User: What is the target, and where does the binder sit?

Reply: It is NADPH-dependent 7-cyano-7-deazaguanine reductase from Zymomonas mobilis subsp. mobilis. The site spans strands, a helix and nearby loops, which an 89-residue minibinder meets with two helices and their adjoining loops. All structures and binding effects here are computed, not measured.

User: The target sequence is: MQTTHLGKNSPIPQSPEEASLDYVPNPRQGKNYLIRFAIPEFTSLCPVTGQPDFAHLVIDYVPDKLIVESKSLKLFLGSFRNHRAFHEDCTVGIGEKLFTEMKAQWLRIGGYWYPRGGIPIDVFWQSGAAPQDVWLPEQGVPPYRGR

The starting binder is: MSDVEQLARFLRAHLVDLLERAERGELYGFDDDADARWARYGGDYAVWIANQYPGEGEEAKQAAAARLRATSDPEEILQILDDFIASVQ

Co-folded model of the target and the binder:
């Protein structure tokens, strides 16, 4: 089965359940290297009030046999904009899904959530111990202005 | 401050952050191009302002929402939010 995303005017799915993640063969199997996705426009909804929550997500992973196709990932993440979830559930759930489906060697995700006048929340998850022979740059997300 | 005013100020502050990041080349969105991005934010903002906190500033909410649905210009979105905030203070 091949990807259905042709790389043009694909609308953002209405929900994560409607989105389709595509995985393709890792072109550099046997080498340990880090892939980073930085997603500065992540949006979801507060599960209690329905108010929007905004975050910068950073996903780092070391692939094994598969890598995630980048447009499918972006569409999947954009599909959360009307999805109700806690910050923790959203961030960790995305990380676990990608790690499990891709069968990555290692994955971490940082969720840097824009505060709504309350306590700022950052959520960090990783699949296990960091690989020893891979350069792991800092995620480097600056604080939101107005904090 | 009313809940709908707080929502509008929150959306405005986030949009300002997005614009500043876009100026620095630090923003990559989910949309096909910048016009689509800003139209999406305008549409989402319209929905959230029109539908949250029923009974608060209903006429002003509907007027702002109509304007937000009609634009893909982020400076116009900022102006609409400022006009709305002023109208519900």
């Amino acid at each position: 089965m091949q990807t259905t995303h042709l790389g043009k005017n694909s609308p953002i799915p209405q929900s994560p359940e409607e989105a389709s993640l595509d995985y393709v063969p890792n072109p550099r199997q046997g080498k340990n290297y880090l892939i980073r996705f930085a997603i500065p426009e992540f949006t979801s909804l507060c599960p209690v009030t329905g108010q929007p929550d905004f975050a910068h997500l950073v996903i780092d992973y070391v692939p094994d046999k598969l890598i995630v196709e980048s447009k499918s990932l972006k569409l999947f993440l954009g599909s959360f904009r009307n999805h109700r979830a806690f910050h923790e559930d959203c961030t960790v759930g995305i990380g676990e899904k990608l790690f499990t489906e891709m069968k990555a060697q290692w994955l971490r995700i940082g969720g840097y959530w824009y505060p709504r006048g309350g306590i700022p929340i950052d959520v960090f998850w990783q699949s296990g111990a960091a690989p020893q022979d891979v350069w792991l740059p800092e995620q480097g997300v600056p604080p939101y202005r107005g904090r | 401050m009313s809940d709908v005013e707080q929502l509008a100020r929150f959306l405005r502050a986030h949009l300002v952050d997005l614009l500043e990041r876009a100026e620095r080349g630090e923003l990559y969105g989910f949309d096909d191009d910048a016009d689509a991005r800003w139209a999406r934010y305008g549409g989402d903002y319209a929905v959230w302002i029109a539908n949250q906190y029923p009974g608060e500033g209903e006429e002003a909410k509907q007027a702002a929402a109509a304007r937000l649905r009609a634009t893909s210009d982020p400076e116009e979105i900022l102006q609409i939010l400022d006009d709305f905030i002023a109208s519900v203070q």

What does R21Y do in the binder's first helix?

Reply: R21 only grazes target P40 and H56. With tyrosine, predicted affinity rises, and this mutant becomes the template for further replacements. Y21 rests against both residues and hydrogen-bonds to H56. Engaging H56 may help, though the pose also shifts.

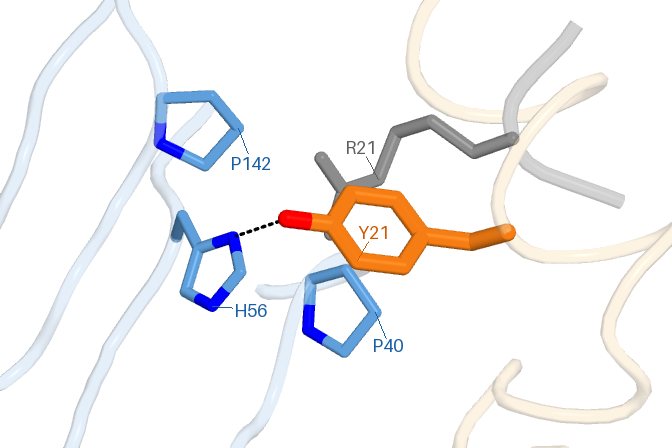
R21Y beside target P40 and H56, with the old side chain gray, the new one orange and target residues blue. Each close-up shows one of several predicted models, with close polar atoms joined by dashes; the text counts only contacts that most of the models share.

User: What about Q52D, in the loop after the second helix?

Reply: Q52 hydrogen-bonds to target Q51 and touches R116. Predicted binding is essentially unchanged, so the template stays. In a shifted pose, aspartate keeps the Q51 bond, perhaps making it an adequate substitute.

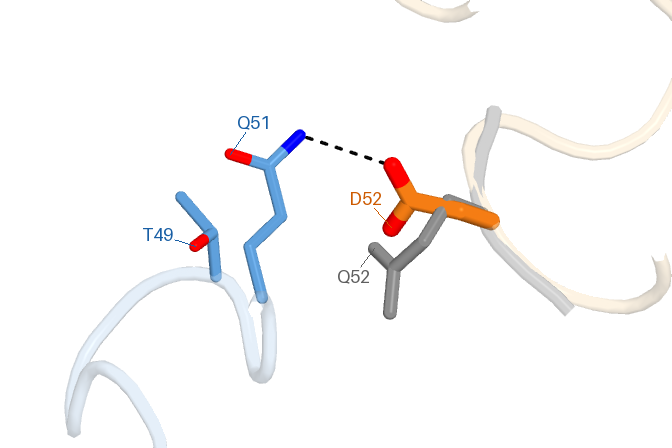
Q52D near target T49 and Q51, with the old binder overlaid on the new pose.

User: And Q52D together with F10H, in the first helix?

Reply: F10 lies against target P115 and Y144, and Q52 meets target Q51 and R116. Computed binding goes up slightly, and both replacements are kept. H10 retains its neighbours, reaches R116 and hydrogen-bonds to Y144, while D52 just brushes Q51. Since Q52D alone is neutral, histidine's polar ring may contribute, by itself or with D52.

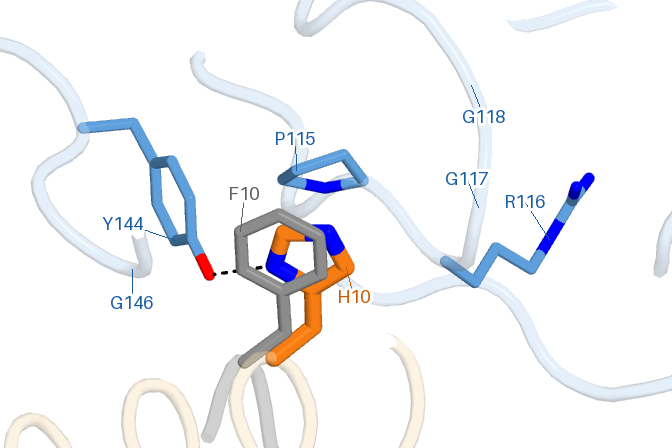
F10H among target P115, R116 and Y144.

User: How does D44Q fare in the second helix?

Reply: D44 sits against target P52 and F54. The replacement is predicted to weaken binding and is dropped. Glutamine touches the same pair, so these contacts do not explain the loss.

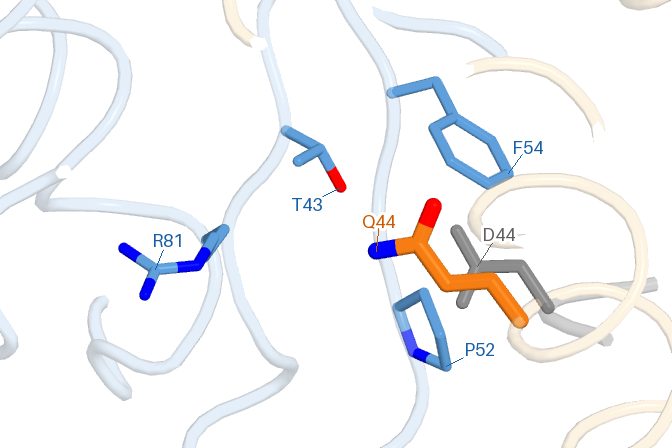
D44Q beside target P52 and F54.

User: What happens with Y53L?

Reply: This binder loop tyrosine skims target R116 and G117. Predicted affinity falls, so Y53 stays. Leucine finds no lasting contact, and the first helix loses its hold on target P115 and R116, suggesting an indirect effect.

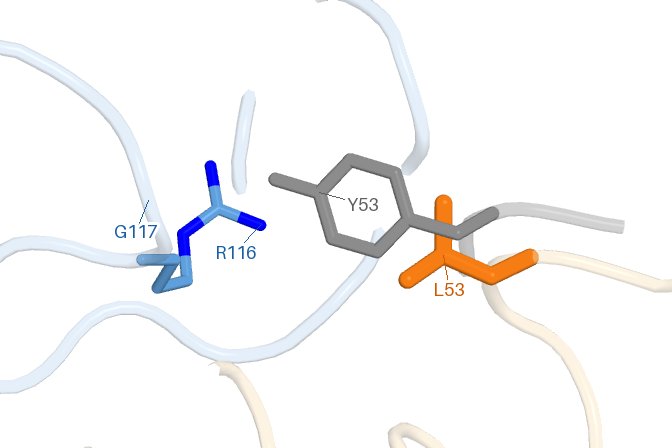
Y53L near target R116 and G117.

User: And F30W, in the loop between the two helices?

Reply: F30 nestles against target E41, K74, L77 and G78. The predicted effect is neutral, and F30 remains. Tryptophan lies on target K71, K74 and L75 instead, while binder D32 forms a salt bridge with target R81. New contacts may offset lost ones.

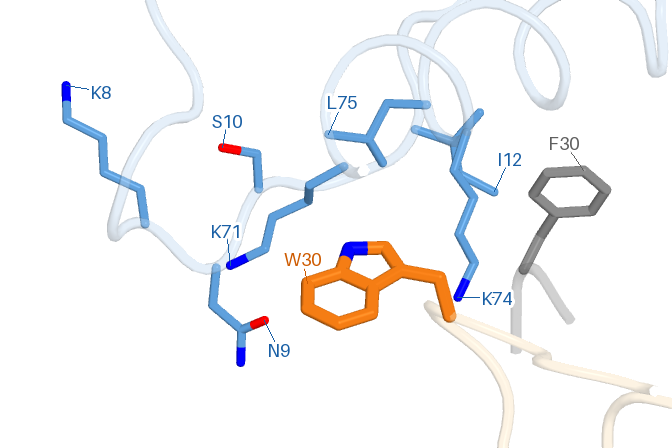
F30W with target K71, K74 and L75.

User: What does Y53D do?

Reply: Y53 again starts in faint contact with target R116 and G117. Computed binding holds about level, and the template stands. Aspartate, like leucine, has no stable partner, and why they fare differently is unclear.

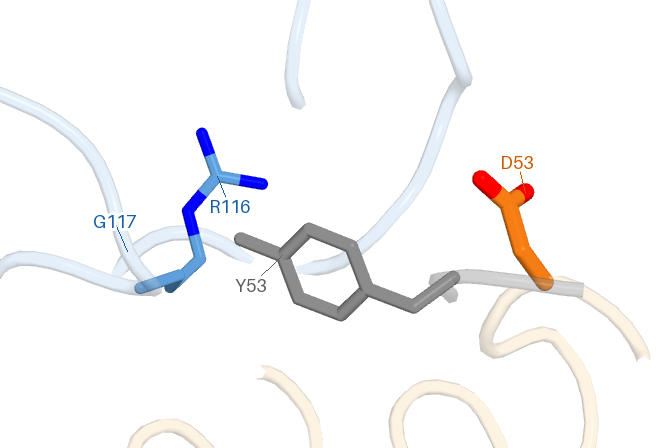
Y53D near target R116 and G117.

User: How about L27V, between the helices?

Reply: L27 leans on target P40 and E41. Predicted affinity hardly moves, so leucine stays. The shorter valine reaches only E41, suggesting that the P40 contact is dispensable.

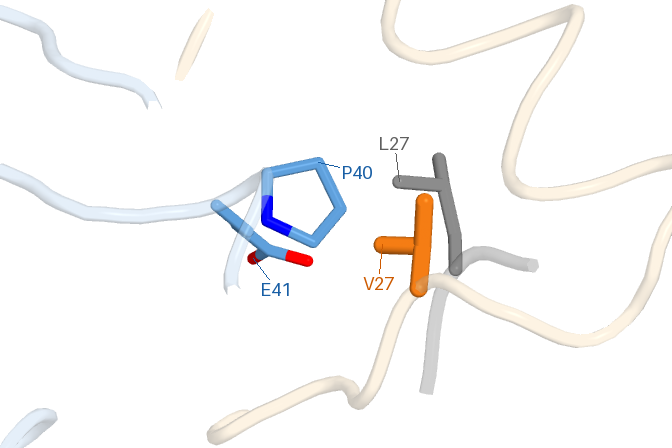
L27V beside target P40 and E41.

User: What if Y21R restores the starting residue?

Reply: Y21 touches target P40 and hydrogen-bonds to H56. Predicted binding is about unchanged, and Y21 is retained. Unlike in the starting design, arginine now also bonds to H56, so that interaction may matter more than which residue supplies it.

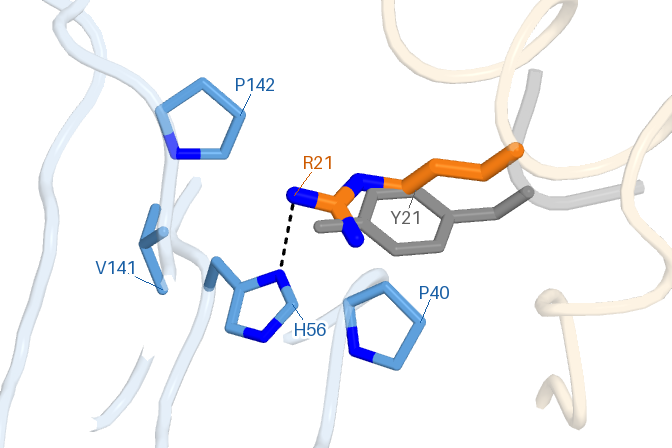
Y21R beside target P40 and H56.

User: And L27N?

Reply: The leucine contacts target P40 and E41. Computed binding stays much the same, as does the template. Asparagine merely grazes E41, again implying that this side chain contributes little.

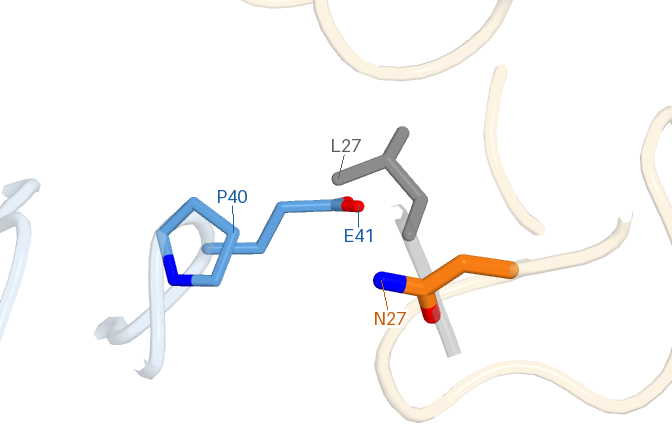
L27N beside target P40 and E41.

User: What about its neighbour, Y28F?

Reply: Y28 makes a backbone hydrogen bond to target K74. Predicted binding is improved, and this mutant becomes the template. F28 settles against target I39 and K74, with its backbone bonding to E41. Removing the hydroxyl probably suits the nonpolar surface of isoleucine and the lysine's carbon chain.

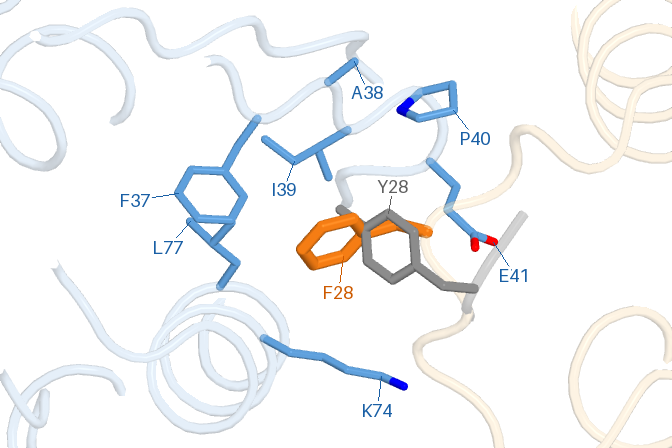
Y28F among target I39, E41 and K74.

User: What do D44Q and W48H do together in the second helix?

Reply: D44 touches target P52 and F54. W48 lies against target Q51, P52 and R116 and hydrogen-bonds to the P52 backbone. The predicted effect is negative, and the pair is discarded. Both new residues preserve those contacts, leaving the cause unclear, though D44Q's earlier result makes it the suspect.

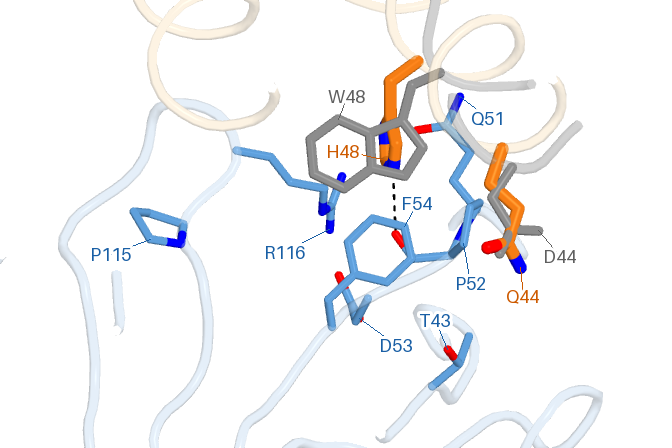
W48H and D44Q with target Q51, P52, F54 and R116.

User: And W48H alone?

Reply: W48 has those same partners, target Q51, P52 and R116. Predicted affinity rises, and H48 joins the template. Histidine keeps the contacts and the backbone bond, while binder L7 and H10 regain target R116 and binder V47 reaches target Q51. The smaller ring may allow a closer fit. This also points to D44Q as the liability in the pair.

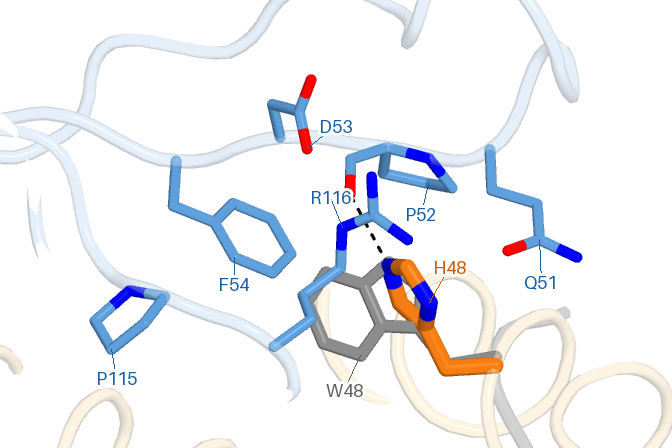
W48H beside target Q51, P52 and R116.

User: How does Y45W fare in that helix?

Reply: Y45 rests on target F54. Computed binding goes down, so tyrosine stays. Tryptophan scarcely reaches F54, perhaps because its bulkier ring fits poorly.

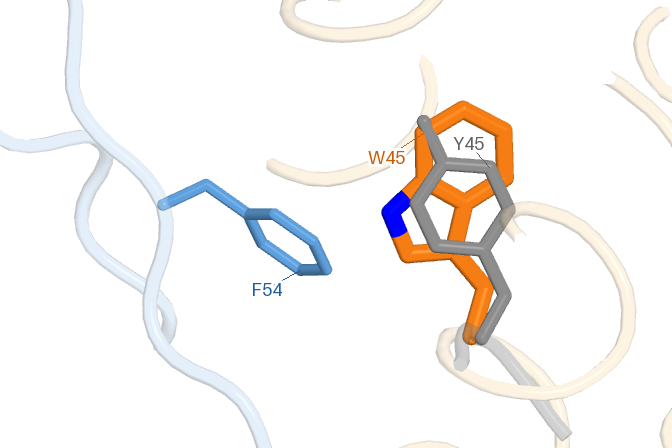
Y45W beside target F54.

User: What about H14K, in the first helix?

Reply: H14 lies against target F54 and Y114. Predicted affinity falls sharply, and H14 is kept. The mutant cannot be placed reliably, so its contacts are unknown. A flexible, charged lysine may be a poor substitute for a ring beside two aromatics.

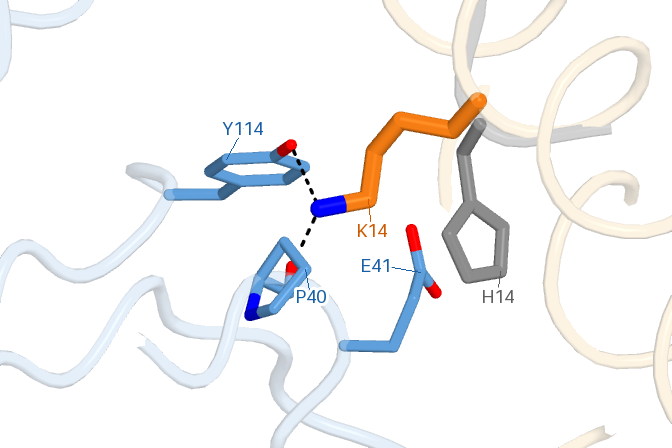
H14K with target P40, E41 and Y114, the old binder overlaid on the new pose.

User: And V16Y, in the same helix?

Reply: V16 has no consistent target contact. Predicted binding is effectively unchanged, and valine remains. Tyrosine just brushes target R147, which gains a salt bridge with binder D17. Position 16 is probably too peripheral to matter much.

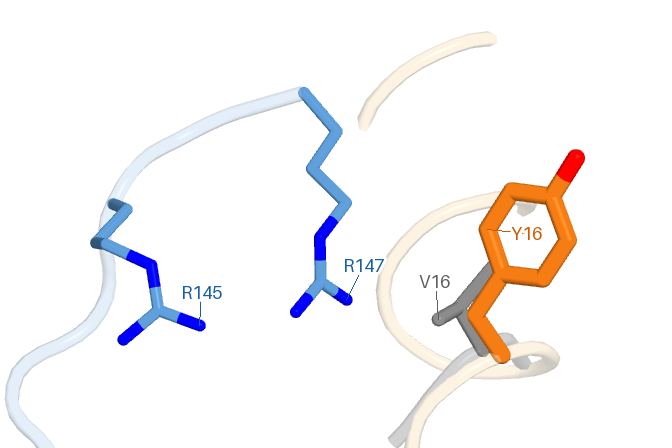
V16Y near target R145 and R147.

User: What do R40Q and Y41H do in the second helix?

Reply: R40 touches target R81 despite their like charges. Y41 rests on target F54 and hydrogen-bonds to both the side chain and backbone of target E41. The pair is predicted to weaken binding greatly and is not kept. Q40 hydrogen-bonds to R81, and H41 still bonds to the E41 side chain but loses the backbone bond and F54. Histidine's shorter reach may be costly, but neither replacement is tested alone.

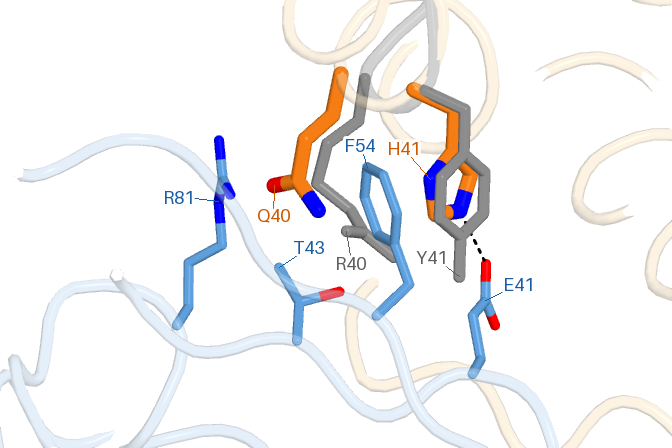
Y41H and R40Q with target E41, F54 and R81.

User: Which design is best overall?

Reply: The template carrying F10H, R21Y, Y28F, W48H and Q52D has far better predicted binding than the start, and a confidently modelled interface.

Its sequence is: MSDVEQLARHLRAHLVDLLEYAERGELFGFDDDADARWARYGGDYAVHIANDYPGEGEEAKQAAAARLRATSDPEEILQILDDFIASVQ

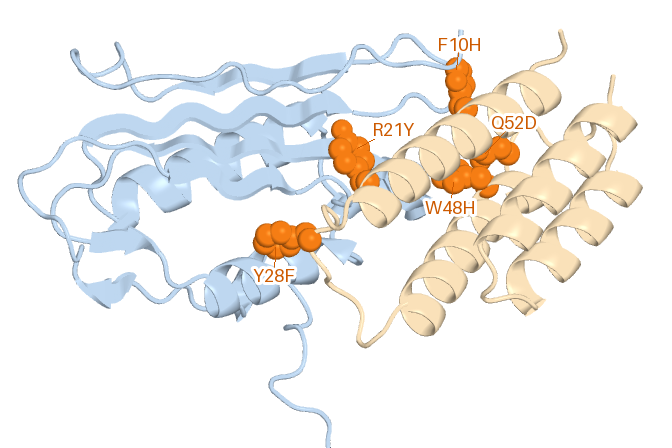
The final complex, with the target pale blue, the binder pale orange and side chains differing from the start as orange spheres.

User: What does this target want from a binder?

Reply: The predictions favor rings of the right size and polarity. Binder H14, Y41 and Y45 gather around target F54, with Y41 also bonding to target E41. Compact polar rings suit binder position 48, bonding to the target P52 backbone, and probably position 10, bonding to target Y144. Binder F28 and F30 cover target I39, K74 and L77, while position 21 seems to need a hydrogen-bonding partner for target H56.

Binder positions 16, 27 and 52 tolerate the replacements tried, and 30 accepts tryptophan. The predictions disfavor glutamine at 44, tryptophan at 45 and leucine at 53, and most strongly lysine at 14 and R40Q combined with Y41H.